# Shaping a nanobody against a YqzH-like protein

The target is a YqzH-like protein from *Halalkalibacter*.

Target sequence: MEQKFLQKQIRAVAKSYTEMEMGLPLSEQEEEHLLARIQKKLADGETGEVREIVHDVIYTFFTGQEED

Starting nanobody, numbered sequentially rather than by an antibody scheme: DVQLVESGGGLVHPGGSLRLSCAASGRTSGIKAMGWFRQAPGKDREFVAAIRWSFGSTYYADSVQGRFTISRDNDKNSVYLQMNSLKPEDTAVYYCAAAEGLLRLPYEDGYAYWGRGTQVTVSS

Here is the predicted structure of the unmutated complex.
Amino acid sequence: MEQKFLQKQIRAVAKSYTEMEMGLPLSEQEEEHLLARIQKKLADGETGEVREIVHDVIYTFFTGQEED
Amino acid sequence: DVQLVESGGGLVHPGGSLRLSCAASGRTSGIKAMGWFRQAPGKDREFVAAIRWSFGSTYYADSVQGRFTISRDNDKNSVYLQMNSLKPEDTAVYYCAAAEGLLRLPYEDGYAYWGRGTQVTVSS
């Protein structure tokens, strides 16, 4: 449930970025990176809906705003 | 600020190969992607290739797909463009560019920093 559901959400949310930016698609490694960040936020008890956490992670990734 | 310096340009016969290098220096921690553009005489500057920094995913203009390879060094702020099977149409000044985000990488406005360019000439 969690991994496959999150993978689908990542691809759905990222589609608007990749289509608008003439399509530098997510690689498998980038999808794994985003999945891990979402899973960490969920494990750390971040509140809010999963959909919103996914949107935030994807937005910060494409805008270069990720915190390392 | 970031400074970009290209090298490796030159004169080569059709069918030959060249490897371009681009070294980034300065405040490079904010670089999220790097790319190559080229400008032939009398034409607009056009996208060639891009690489996302952290994971190395690559993207190429259709005209160079399969012939050019963009790559980066793991521990250096350098990118390379391996150009194989060169054609006279590849003659241009090649520019290195660096981006602070991952949006609009096929377009000039996606990049904040630019090198001075290196000349590549493909001729008999």

Every structure and binding outcome described here is a computational prediction, not a measurement.

## CDR1 and the aromatic side chains

What happens when the binder's CDR1 takes the substitution K32N? It is predicted to be very harmful. K32 rests against target G64, whereas the asparagine design has no reliable binding pose. Lysine's reach or charge may matter here, and it stays.

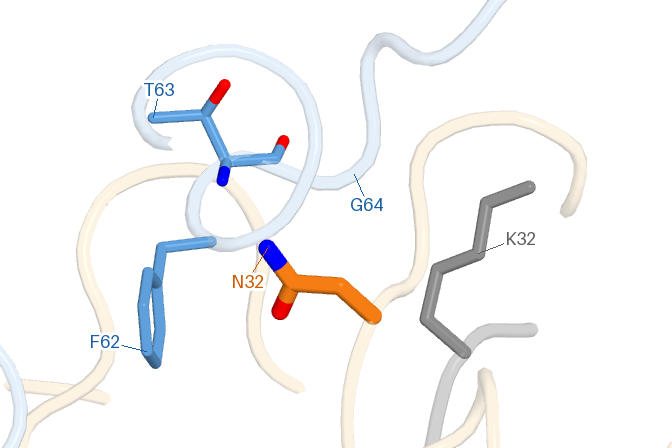
K32N near target F62, T63 and G64, with the old side chain in gray, the new one in orange and target residues in blue. Dashes in these pictures mark polar contacts in a single prediction; only those that persist from model to model count as bonds in the text.

Can histidine replace phenylalanine in CDR2, as F55H? The prediction is that this is harmful. F55 lies against Q29, E30 and H33 on a target helix, and with histidine the binder's placement becomes uncertain. A smaller, more polar ring probably covers that surface less well.

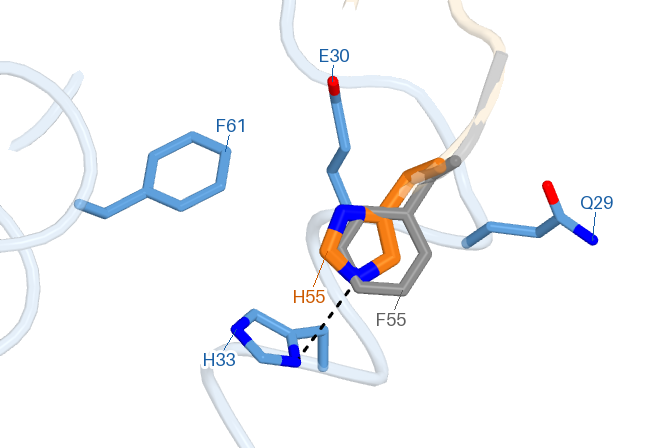
F55H beside target Q29, E30, H33 and F61.

How does Y107R in CDR3 fare? This substitution is predicted to be helpful, and the design becomes the parent, the one on which further changes are made. Both side chains lean on target M22, so the contacts do not explain the gain. A positive charge may suit a loop that also carries target E21, though no salt bridge appears.

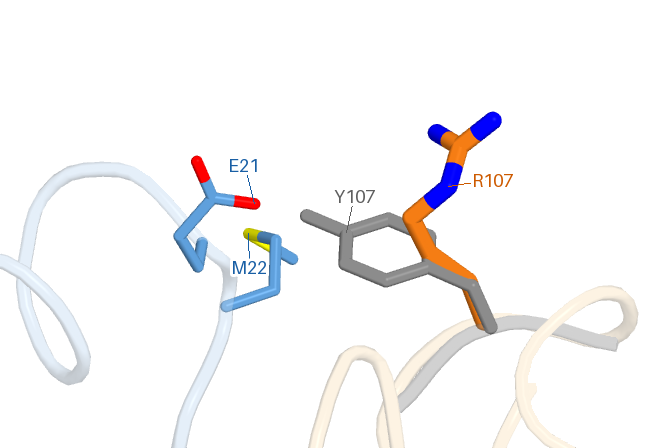
Y107R beside target E21 and M22.

What does a larger ring do in CDR2, with F55W? It is predicted to be harmful, so the parent keeps F55. Tryptophan still touches target E30 and H33 but exchanges Q29 for F61, apparently a poor trade in this setting.

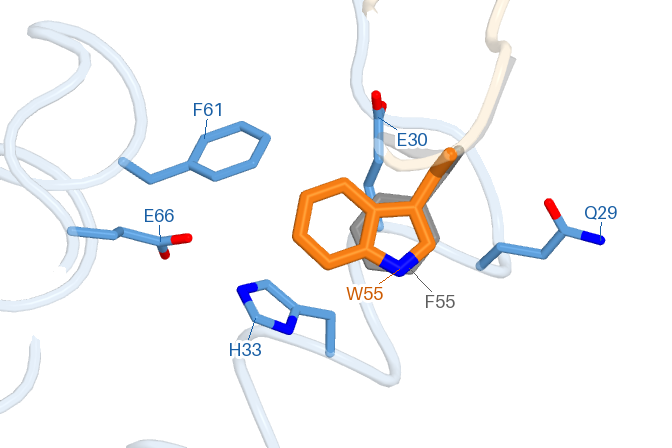
F55W with target Q29, E30, H33, F61 and E66.

## CDR2, CDR3 and the target's C-terminal stretch

What about adding a charge to CDR2 through S54R? The change is predicted to be harmless but no improvement, and is not kept. Serine has no stable partner, while arginine forms a salt bridge with target E66. Binder S57 also loses a hydrogen bond to target S27, which may cancel the benefit.

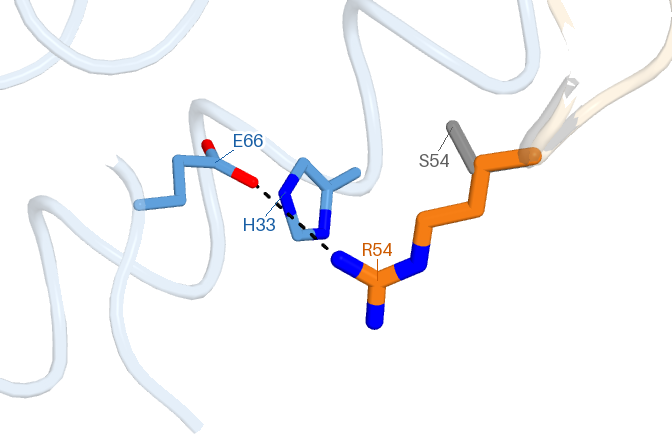
S54R with target H33 and E66.

How does CDR3 respond to L102F? The predicted effect is very harmful. L102 nestles against target F61 and F62, and its backbone hydrogen-bonds to that of F62. Phenylalanine yields no dependable pose, suggesting that a rigid ring does not fit where leucine does.

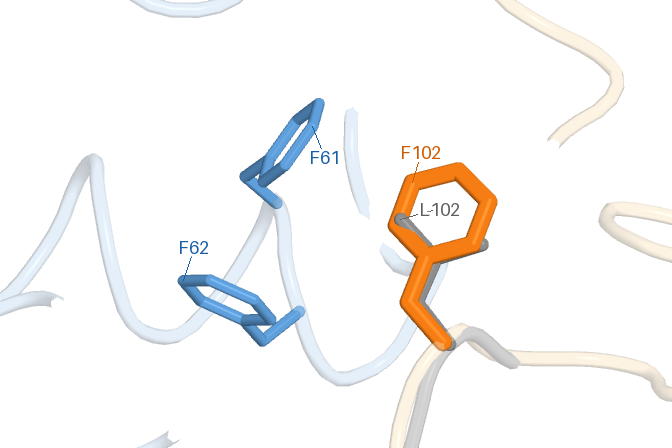
L102F against target F61 and F62.

What if F55S in CDR2 comes together with E100N, L102T and L103F in CDR3? The combination is predicted to be very harmful, and the binder cannot be placed with confidence. In the parent, E100 only grazes target T63 and G64, while L103 contacts target Y17, E21 and F62. Shrinking the hydrophobic F55 and L102 is a plausible cause, but the four effects cannot be separated.

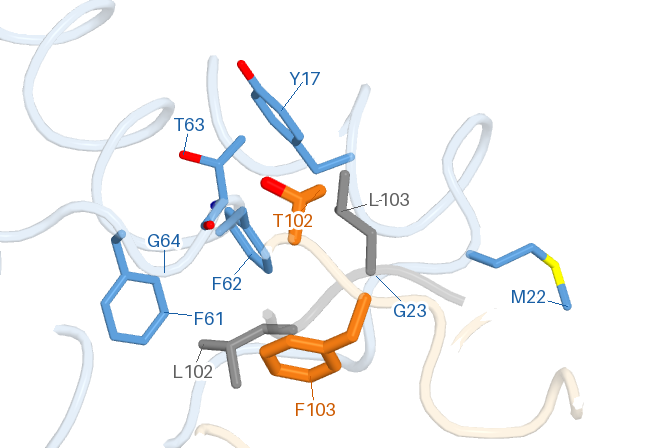
L102T and L103F laid onto the parent's pose, near target Y17, M22, F61 and F62.

Can methionine stand in for leucine, as L102M? It is predicted to be harmful, though less so than phenylalanine. Leucine's fit against target F61 and F62 again gives way to an uncertain pose. Both replacements are hydrophobic, so this site seems to depend on leucine's branched shape.

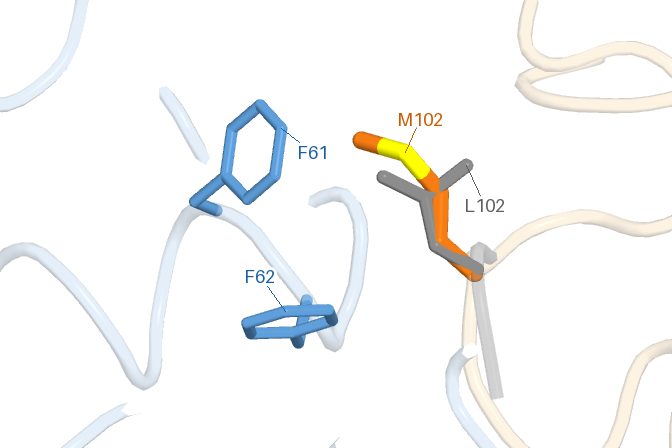
L102M against target F61 and F62.

What comes of combining A50L, S54R and F55W in CDR2 with G101S in CDR3? Together they are predicted to be helpful, and all four pass into the new parent. L50 presses on target L24, which alanine hardly reached, and S101 settles on target T63, where glycine made only glancing contact. R54 pairs with target E66 and D68, and W55 covers target E30 and H33 but gives up Q29.

Elsewhere, binder L103 gains contact with target T63 and a backbone hydrogen bond to F62, while binder S57 and L105 let go of target S27 and L24, respectively. Neither S54R nor F55W helped alone, so the gain may come from the added packing or from the substitutions acting together.

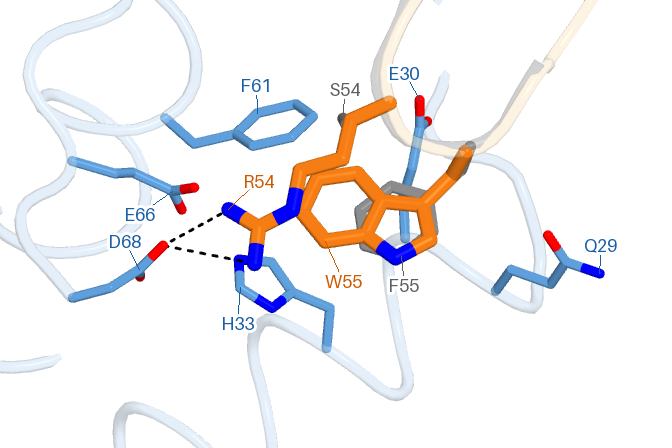
F55W and S54R with target E30, H33, E66 and D68 among the residues shown.

## Around target L24 and E30

How do L50M and Y59N in CDR2 work with S101Q and P106I in CDR3? This design is predicted to be very harmful. M50 and Q101 keep their positions' contacts with target L24 and T63. N59 still touches target L24 but lacks tyrosine's packing on target P25 and hydrogen bond to its backbone, and position 106 shifts from target L24 to M22. Binder L103 also loses both contacts it had just gained. These losses may add up, with no single substitution clearly responsible.

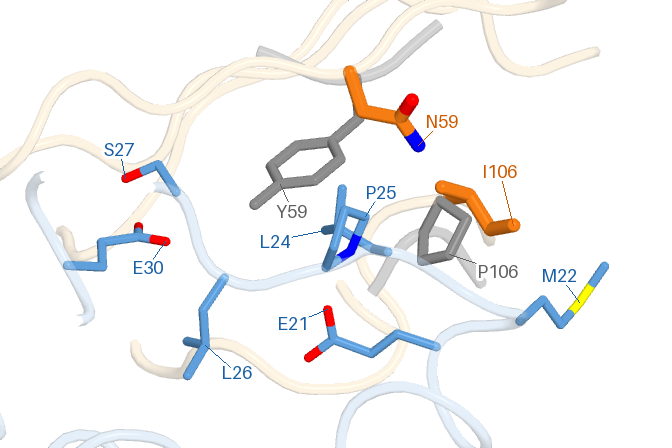
Y59N and P106I near target M22, L24 and P25.

Is one positive residue as good as another in CDR2, with R52K? The swap is predicted to be harmful. Lysine keeps the packing on target L24 and E30 and the salt bridge to E30, but loses arginine's hydrogen bonds to the backbone of target L24 and P25. Binder L105 regains target L24, yet R54, S57 and Y59 each lose a target contact. Arginine's branched head, able to donate several hydrogen bonds at once, probably organizes this region.

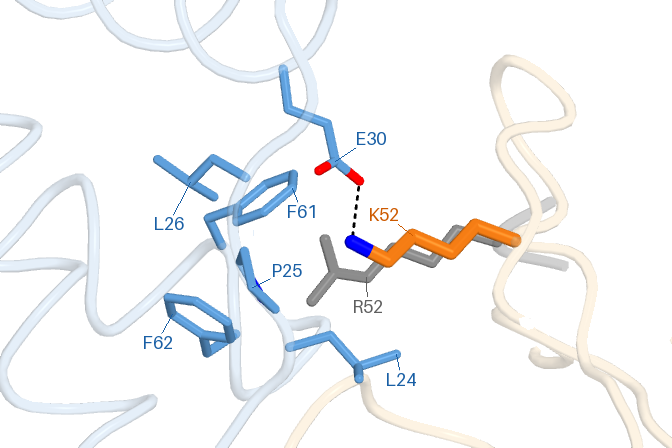
R52K near target L24, P25 and E30.

And an aromatic residue at the same position, R52Y? That is predicted to be very harmful, with no trustworthy pose. Tyrosine cannot form the salt bridge to target E30 that even lysine preserves, which may explain the steeper fall.

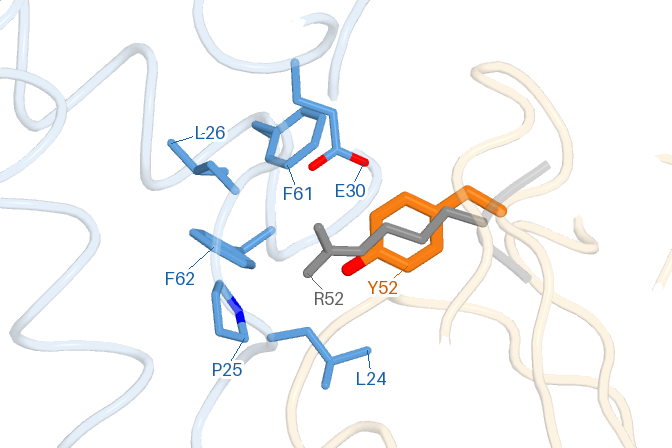
R52Y near target L24, P25 and E30.

What follows from R54K and Y59W in CDR2 plus L103Y and L105F in CDR3? The set is predicted to be very harmful and leaves the binding mode unresolved. In the parent, R54 pairs with target E66 and D68, Y59 holds target L24 and P25, L103 meets target Y17, F62 and T63, and L105 just brushes target G23 and L24. Three bulkier side chains may crowd the interface, although no one change can be blamed.

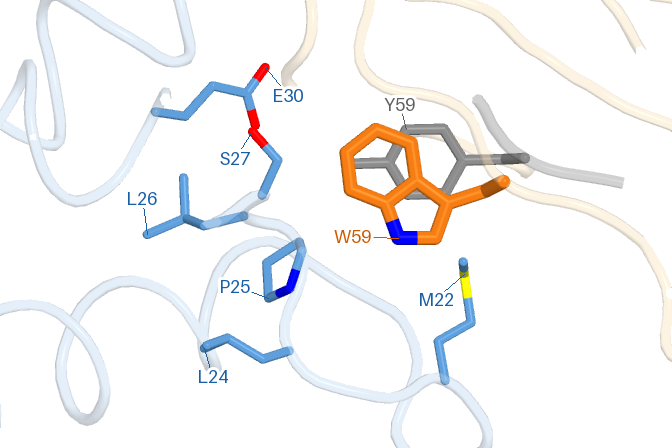
Y59W near target M22, L24, P25 and E30.

Suppose CDR2 takes R52T and R54Q while CDR3 takes S101L and R104L: what then? The result is predicted to be very harmful, and no convincing complex emerges. The changes remove the arginines that pair with target E30, E66 and D68, and alter the residues lying on target T63 and M22. Losing three positive charges against an acidic surface is a likely cost, though these effects are not isolated.

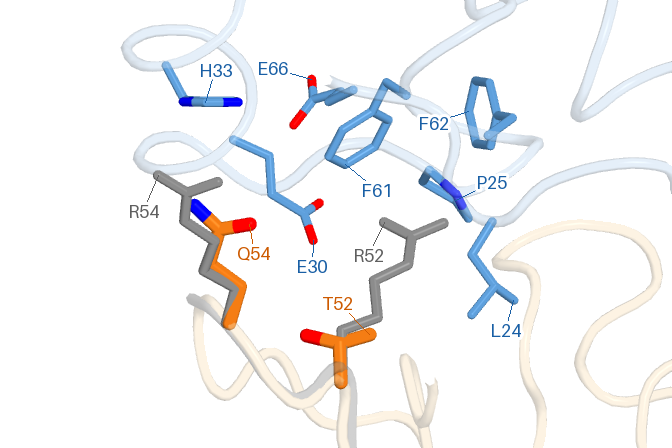
R52T and R54Q near target L24, P25, E30 and E66.

## Packing at target T63, F62 and L24

Does S101N in CDR3 make a difference? It is predicted to be harmless, with no gain, so serine stays. Asparagine sits on target T63 as serine does, while binder R54 loses its salt bridge to target D68. Either small polar residue appears to fit.

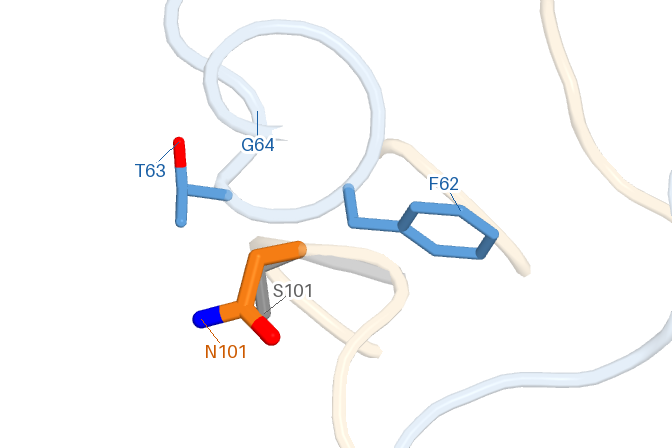
S101N beside target F62, T63 and G64.

What does L103F do in CDR3 on its own? This too is predicted to be harmless, and the parent is unchanged. The ring lies on target M22 instead of Y17, F62 and T63, and binder R54 again loses target D68. The backbone hydrogen bond to target F62 survives, which may be why the change is tolerated.

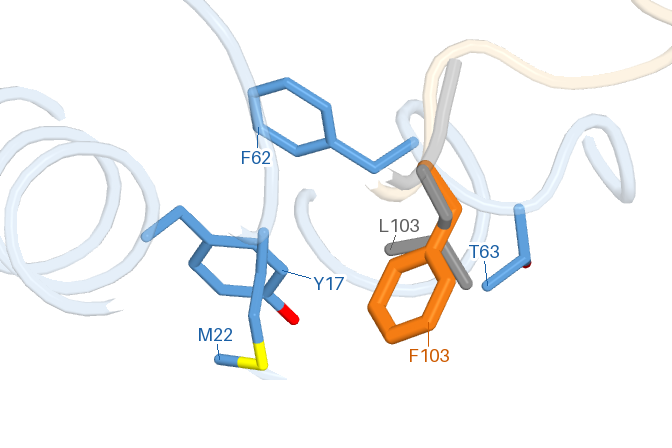
L103F with target Y17, M22, F62 and T63.

How does an acidic residue fare in CDR2, with L50E? It is predicted to be very harmful. Leucine makes a hydrophobic contact with target L24, whereas glutamate leaves the pose in doubt. Burying a charge against a nonpolar side chain is probably costly.

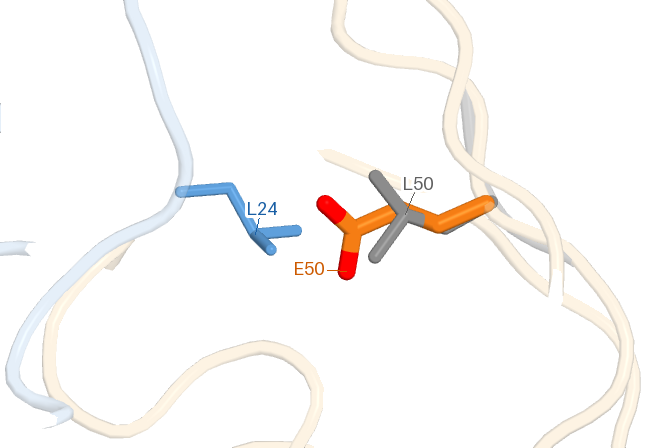
L50E laid onto the parent's pose, beside target L24.

What happens when CDR3 trades its proline through P106Q? The substitution is predicted to be helpful and is kept. Glutamine touches target L24 as proline did, and binder Y59 stops packing against target P25, so the contacts offer no clear reason. Releasing proline's backbone constraint may let the loop settle more comfortably.

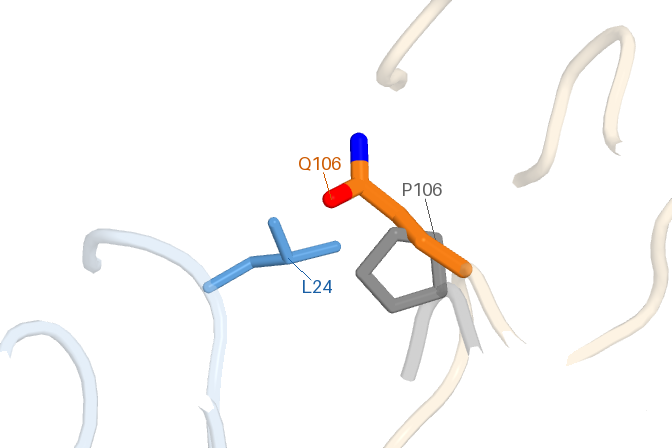
P106Q beside target L24.

## The whole interface

The best design carries A50L, S54R, F55W, G101S, P106Q and Y107R. It is predicted to be far better than the starting nanobody, with a confidently modelled interface.

Its sequence: DVQLVESGGGLVHPGGSLRLSCAASGRTSGIKAMGWFRQAPGKDREFVALIRWRWGSTYYADSVQGRFTISRDNDKNSVYLQMNSLKPEDTAVYYCAAAESLLRLQREDGYAYWGRGTQVTVSS

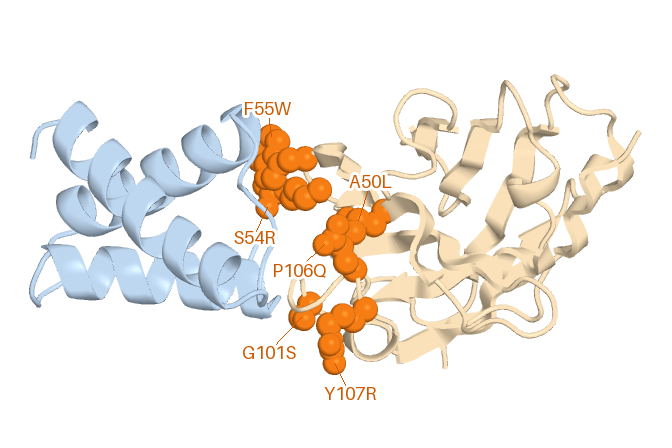
The final complex, with the target in pale blue, the binder in pale orange and the side chains that differ from the start as orange spheres.

The predictions favor a binder built around R52, which engages both target E30 and the backbone of L24 and P25, and L102, which fits against target F61 and F62. Supporting them are lysine at binder position 32 on target G64, a large aromatic at 55 on target E30 and H33, and a nonpolar residue at 50 with tyrosine at 59 around target L24. They also favor arginine at 107 and glutamine at 106. Position 101 accepts serine or asparagine, and 103 accepts leucine or phenylalanine. R54, facing the target's acidic tail, and W55 are favored only as part of a combination.

The predictions disfavor replacing R52, even with lysine, reshaping L102, or placing asparagine at 32, histidine at 55 or a negative charge at 50.